# Designing a nanobody against bacterial arsenate reductase

The surface of bacterial arsenate reductase that this nanobody covers is mostly helical. It mixes leucines and a methionine with charged and small polar side chains.

Target sequence: MPQVQFIHYPKCSTCRNAKKYIESKGFQVQERHIVDEPLNKQELRDLIAKSGLDIRKWFNTSGQKYRELGLKDKIGSMSEDELITLLVSDGMLVKRPVIRYGDRVTVGFKQEAVDQVLQA

Starting nanobody: EVQLVESGGGLVQPGGSLTLSCAASGFTFSTYSLAWYRQAPGKKRELVAYIPTGGGAIYMKSVKGRFTISRDNAKNSVYLQMNSLRAEDTAVYYCAALSLTSDDDYWGQGTLVTVSS

The two are predicted to dock like this:
Amino acid sequence: MPQVQFIHYPKCSTCRNAKKYIESKGFQVQERHIVDEPLNKQELRDLIAKSGLDIRKWFNTSGQKYRELGLKDKIGSMSEDELITLLVSDGMLVKRPVIRYGDRVTVGFKQEAVDQVLQA
Amino acid sequence: EVQLVESGGGLVQPGGSLTLSCAASGFTFSTYSLAWYRQAPGKKRELVAYIPTGGGAIYMKSVKGRFTISRDNAKNSVYLQMNSLRAEDTAVYYCAALSLTSDDDYWGQGTLVTVSS
């Protein structure tokens, strides 16, 4: 039974849509709540590295917490270690869903990116 | 043993000022990012201000311009200067030391700030 690690916020519509898409492709999701089961720093570093994405793409830029902290003006000047520390400090800052299958990771729901993760 | 001890909380009128202090011991203070969090009754803990090792403080929007976070590595201390206080600033304030390289973060016990006329 192929299983996809799915780190999400259950009330997020993007997460629900991504889950439905992954399941429609014959995969089961292994769900993890981004707030109640937070990532630690080592887990987050590993996921970002596997994604091949710049760490700044991992921020939930449409989120209330991102806006409340004024991160748009600060994120470009912070080191990766500082950005990791900030992302771990509040799971609502992390872009979701985080989708992992094997060594492939993507964040958010873009069908092409999800298809690439699933096409192991 | 690691300790973070907050002080400086209390009752203050709207528009008033307080300075919160956090004295740290038991770890290499200068290698940690420091933060102040707060938790109002019935609400989730939220980041108020963050000061990384290299400078460039970050503030939540509602406190920017009113609060200033600072650190003194020689005294192993982090401070929060709180000006123009409002009722919505009422909360327990927590000092946190956040490791950049590990999951060994440290938290204080909290100090209560009440803003009431």

Structures and outcomes here are computed, with a model's score for the interface standing in for any experiment. Each mutant is made from, and compared with, the best design so far, called the incumbent. Mutations are always in the binder, and numbering runs sequentially along each chain, without an antibody scheme.

1. Proline 52 to methionine, in CDR2, improves predicted binding. The starting design has no reliable placement on the target, whereas Met52 lies against target Met78 and Glu82. Its flexible, nonpolar side chain plausibly reaches surface that proline cannot. This mutant becomes the incumbent.

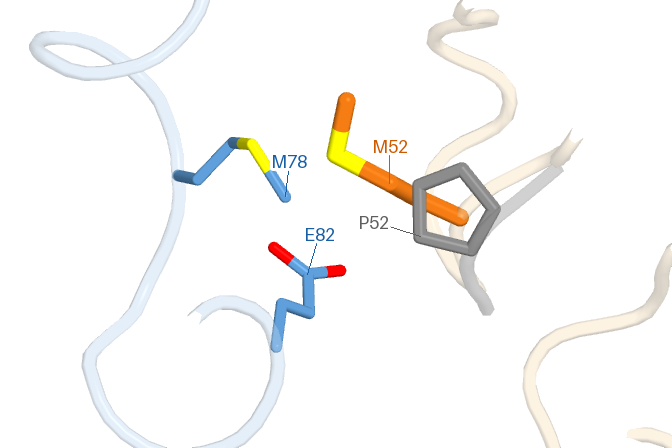
Proline 52 to methionine, with the old side chain gray, the new one orange, and target Met78 and Glu82 blue. Throughout, dashed lines are the polar contacts of just the one model drawn; the text goes by what most predictions agree on, which may be fewer bonds.

2. Methionine 52 to asparagine, threonine 101 to glutamine and serine 102 to tyrosine greatly reduce predicted binding. In the incumbent, Thr101 grazes target Arg45 and Asp81, and Ser102 has a backbone hydrogen bond to target Lys41. The mutant cannot be placed reliably. Losing the Met52 packing is a reasonable suspect, but is not tested alone.

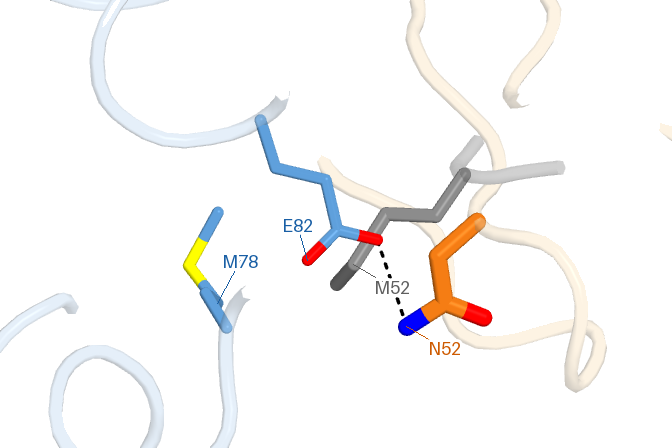
Methionine 52 to asparagine, beside target Met78 and Glu82.

3. Leucine 100 to isoleucine, in CDR3, is far inferior by the score. Leu100 rests against target Asp81 and Glu82 and makes a backbone hydrogen bond to target Arg45. With isoleucine, no convincing complex emerges. Branching closer to the backbone may disturb the loop in this incumbent.

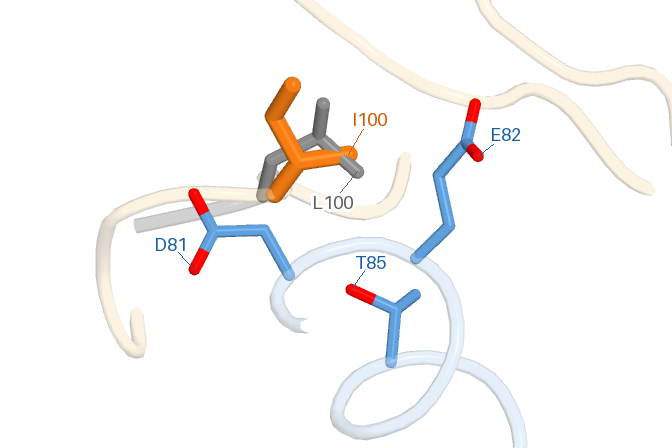
Leucine 100 to isoleucine, near target Asp81, Glu82 and Thr85.

4. With leucine 98 to glutamine and threonine 101 to glutamine, predicted binding is sharply reduced. Leu98 sits against target Thr85, and a polar amide may cover that residue's methyl group less well. The mutant has no dependable placement, and either mutation could be responsible.

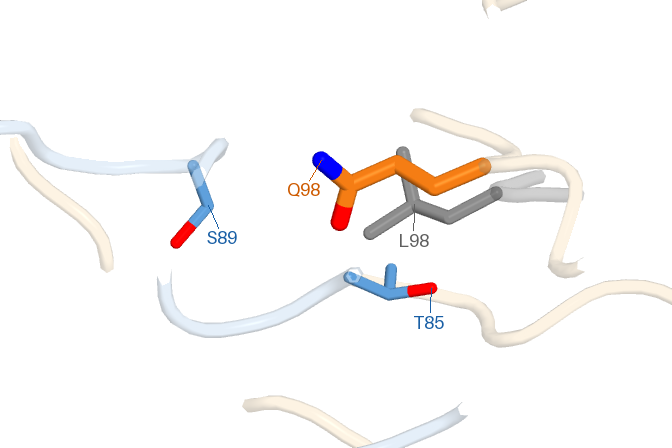
Leucine 98 to glutamine, with target Thr85 and Ser89.

5. Leucine 98 to phenylalanine, serine 99 to aspartate and leucine 100 to proline give a mutant far inferior by the score. This stretch supplies packing and backbone hydrogen bonds, including those from Ser99 to target Lys41 and Thr85. Adding bulk, charge and rigidity together may distort it, and the binder's position becomes uncertain.

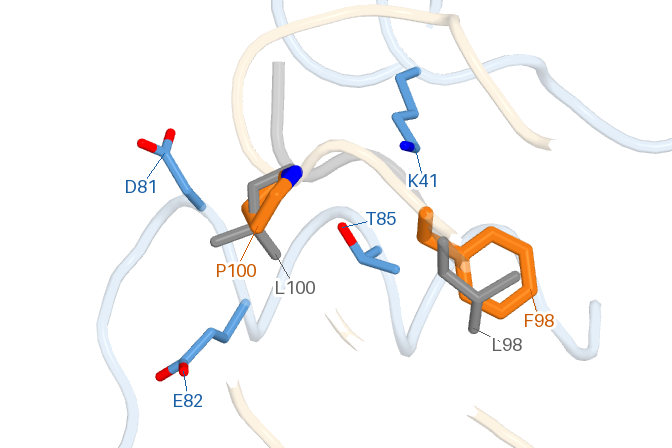
Leucine 100 to proline and leucine 98 to phenylalanine, with target Lys41, Asp81, Glu82 and Thr85.

6. Serine 33 to alanine, serine 99 to aspartate and aspartate 103 to asparagine strongly reduce predicted binding. Ser33 only brushes target Glu82, while Asp103 lies against target Asn40 and Lys41 and hydrogen bonds to the lysine's backbone. Moving a negative charge along CDR3 may be unfavorable, but there is no trustworthy mutant complex to inspect.

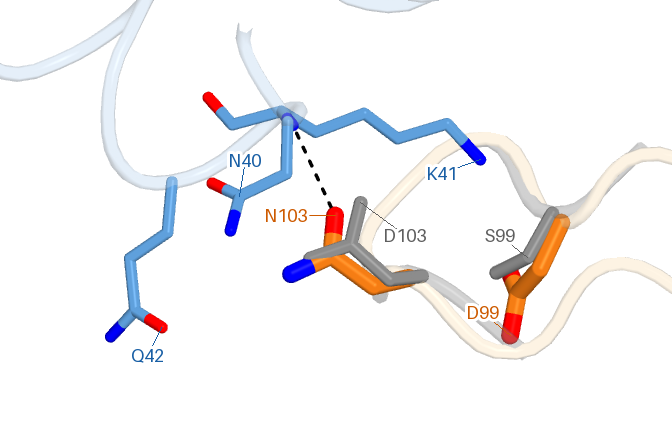
Aspartate 103 to asparagine and serine 99 to aspartate, with target Asn40, Lys41 and Gln42.

7. The pairing of isoleucine 58 to glutamine with serine 99 to arginine is far inferior by the score. Ile58 nestles among target Leu69, Leu71, Lys74 and Met78, and the mutant finds no clear placement. Glutamine probably suits that largely hydrophobic patch poorly, and arginine may be repelled by target Lys41.

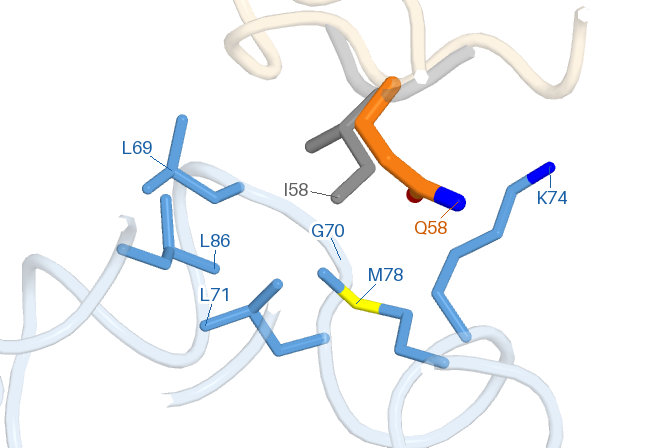
Isoleucine 58 to glutamine, overlaid on the earlier design's pose, among target Leu69, Leu71, Lys74 and Met78.

8. Serine 33 to leucine, isoleucine 58 to leucine and serine 99 to asparagine greatly improve predicted binding. Leu33, in CDR1, packs against target Thr85, where serine hardly reached the target. Leu58 keeps target Leu69, Leu71 and Lys74 but leaves Met78, and Asn99 keeps the backbone bond to target Lys41 but not Thr85. Elsewhere, binder Tyr50 now meets target Leu86 and hydrogen bonds to Ser89, while binder Met60 reaches target Lys65. Broader packing may explain the gain, and all three mutations pass into the new incumbent.

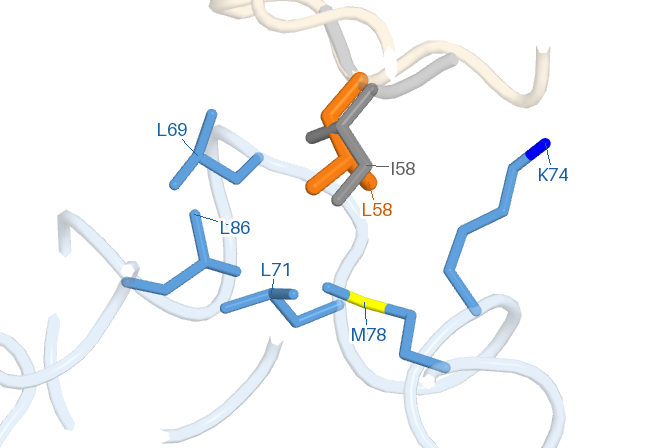
Isoleucine 58 to leucine, among target Leu69, Leu71, Lys74, Met78 and Leu86.

9. Threonine 53 to histidine reduces predicted binding. Thr53 skims target Glu82, whereas His53 forms a backbone hydrogen bond to it, and binder Leu33 gains contact with target Leu86. These apparent gains do not explain the result, and threonine stays.

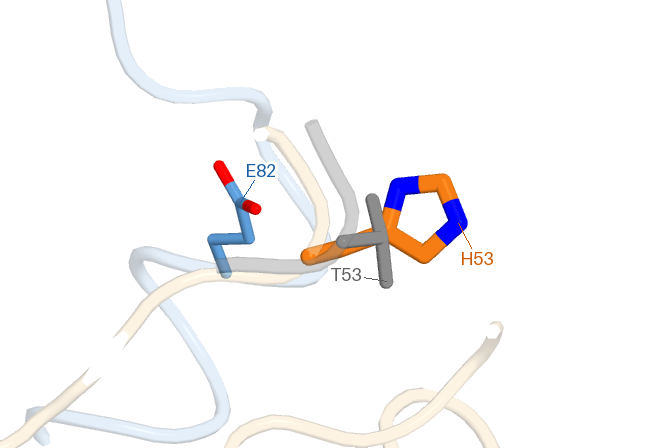
Threonine 53 to histidine, beside target Glu82.

10. Glycine 54 to serine and serine 102 to threonine leave predicted binding essentially unchanged. Position 54 has no lasting contact either way, and Thr102 preserves the backbone bond to target Lys41. Binder Asp103 loses its salt bridge to that lysine at no evident net cost. Neither mutation is kept.

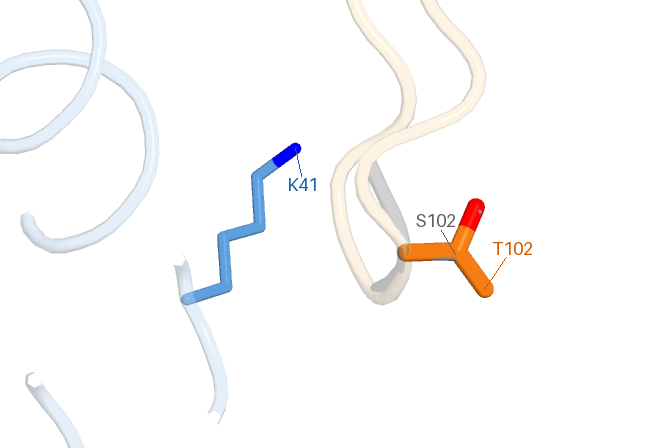
Serine 102 to threonine, beside target Lys41.

11. After asparagine 99 to glutamate and leucine 100 to glutamine, predicted binding is greatly reduced. The incumbent's residues make backbone bonds to target Lys41 and Arg45, and Leu100 covers target Asp81, Glu82 and Thr85. The mutant has no credible docking, perhaps because glutamine replaces that nonpolar cover poorly, though the added charge could also matter.

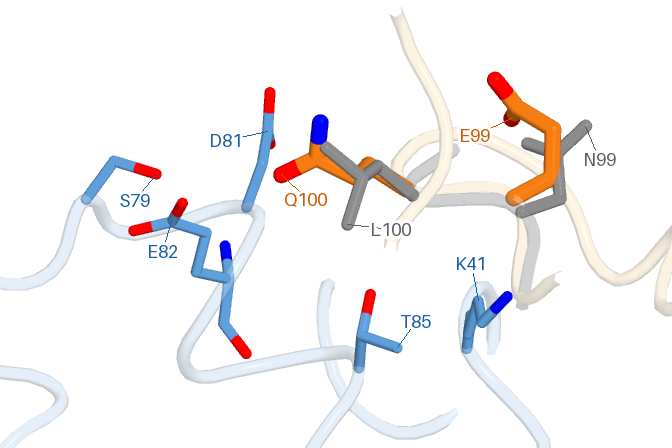
Leucine 100 to glutamine and asparagine 99 to glutamate, near target Lys41, Asp81, Glu82 and Thr85.

12. Leucine 100 to aspartate is far inferior by the score. The packing of Leu100 gives way to an uncertain placement. A carboxylate here would face target Asp81 and Glu82, so charge repulsion probably compounds the loss of nonpolar contact.

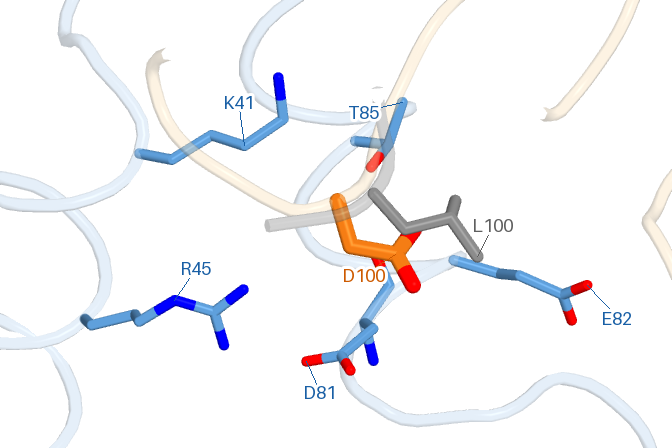
Leucine 100 to aspartate, overlaid on the earlier design's pose, with target Lys41, Arg45, Asp81, Glu82 and Thr85.

13. Leucine 100 to proline sharply reduces predicted binding. Pro100 retains the backbone bond to target Arg45 and contact with Asp81, but loses Glu82 and Thr85. Binder Leu33 picks up target Glu82, while the salt bridge from binder Asp103 to target Lys41 disappears. Proline's ring may constrain the loop unfavorably.

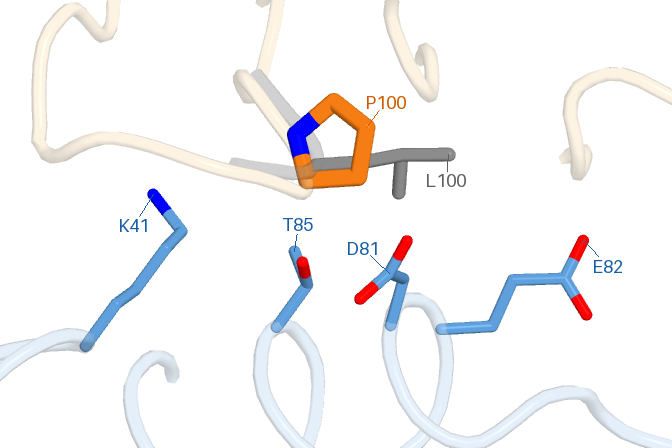
Leucine 100 to proline, near target Lys41, Asp81, Glu82 and Thr85.

14. Reverting leucine 33 to serine gives a mutant far inferior by the score. Without Leu33 against target Thr85, the binder has no settled position. This isolates one mutation from mutant 8: Leu58 and Asn99 cannot sustain that gain without Leu33, probably because serine is too short and polar to fill the space.

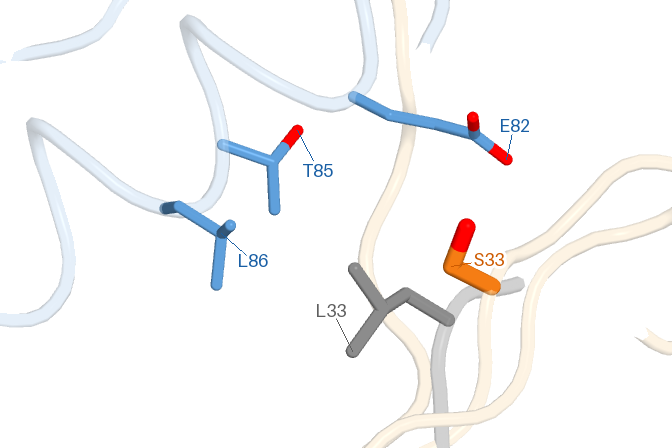
Leucine 33 to serine, with target Glu82, Thr85 and Leu86.

15. Phenylalanine 29 to isoleucine with leucine 100 to isoleucine is superior by the score, and both enter the incumbent. Position 29 makes no persistent contact before or after. Ile100 keeps the backbone bond to target Arg45 and packing against Asp81, but gives up Glu82 and Thr85, while binder Leu33 gains target Leu86. Ile100 fared badly in mutant 3, so its effect seems to depend on context, whether Ile29 or the mutations inherited from mutant 8.

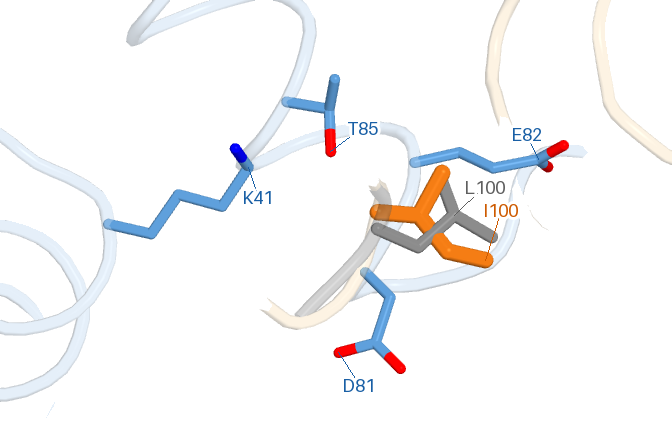
Leucine 100 to isoleucine, near target Lys41, Asp81, Glu82 and Thr85.

16. Glycine 54 to serine and serine 102 to threonine, tried on this incumbent, leave predicted binding about the same. Either residue at 54 just grazes target Glu82. The bond from position 102 to target Lys41 survives, as is reasonable for a backbone interaction. The incumbent stands.

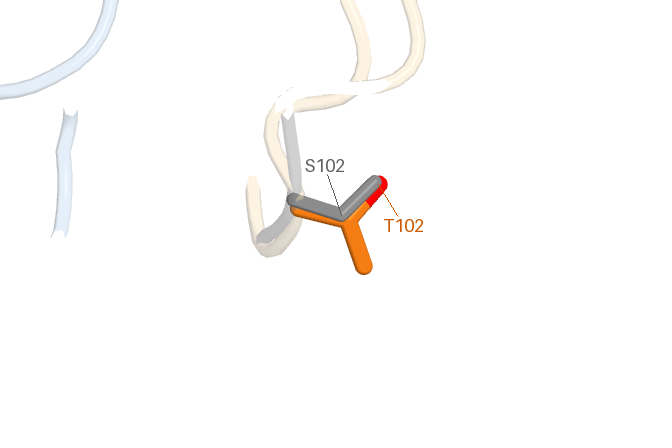
Serine 102 to threonine, with no target residue near enough to draw.

17. Methionine 52 to asparagine, leucine 58 to isoleucine and serine 102 to glutamate greatly reduce predicted binding. In the incumbent, Met52 covers target Met78 and Glu82, Leu58 meets target Leu69, Leu71, Lys74 and Leu86, and Ser102 bonds to target Lys41. No reliable complex remains. Asn52 is shared with mutant 2, which suggests a cause without isolating it.

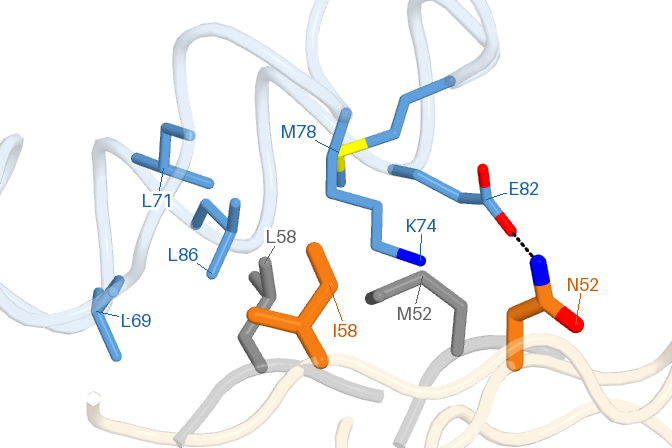
Leucine 58 to isoleucine and methionine 52 to asparagine, with target Leu69, Leu71, Lys74, Met78, Glu82 and Leu86.

The best design overall is mutant 15, which differs from the start by Ile29, Leu33, Met52, Leu58, Asn99 and Ile100. It is far superior to the start by the score, although its interface is predicted with only moderate confidence.

Final sequence: EVQLVESGGGLVQPGGSLTLSCAASGFTISTYLLAWYRQAPGKKRELVAYIMTGGGALYMKSVKGRFTISRDNAKNSVYLQMNSLRAEDTAVYYCAALNITSDDDYWGQGTLVTVSS

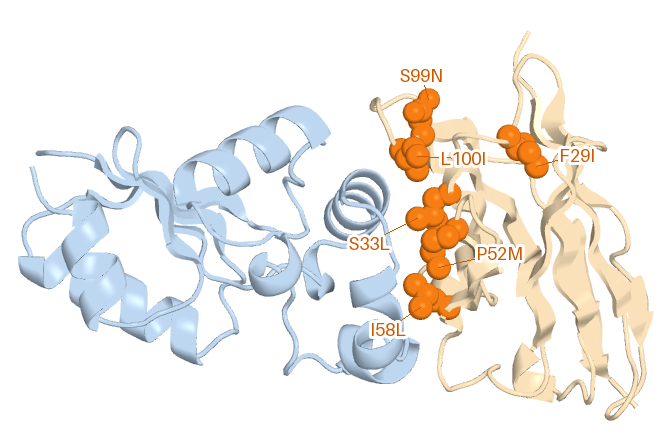
The final complex, with the target pale blue, the binder pale orange, and side chains that differ from the start as orange spheres.

For this target, the predictions favor nonpolar side chains against the helical surface. The clearest cases are binder Leu33 on target Thr85 and Leu86, and binder Met52 on target Met78 and Glu82. Binder Leu58 and Tyr50 cover the leucine patch, and Leu98 meets target Thr85, though none is tested alone. The framework extends the interface, with Met60 and Lys61 against target Glu68.

Polar contacts complete the modelled fit. Binder Tyr50, Thr53 and Ala57 hydrogen bond to target Ser89, Glu82 and Lys74, respectively. CDR3 holds target Lys41 through backbone bonds at 99 and 102 and salt bridges from Asp103 and Asp105. Position 100 bonds to target Arg45 through the backbone and favors leucine or, in a suitable background, isoleucine.

The predictions tolerate Ser54 with Thr102, but disfavor aspartate or proline at 100, serine at 33 and histidine at 53. Less directly, the combined mutants argue against polar replacements at 52, 58 and 98, and against a charge at 99.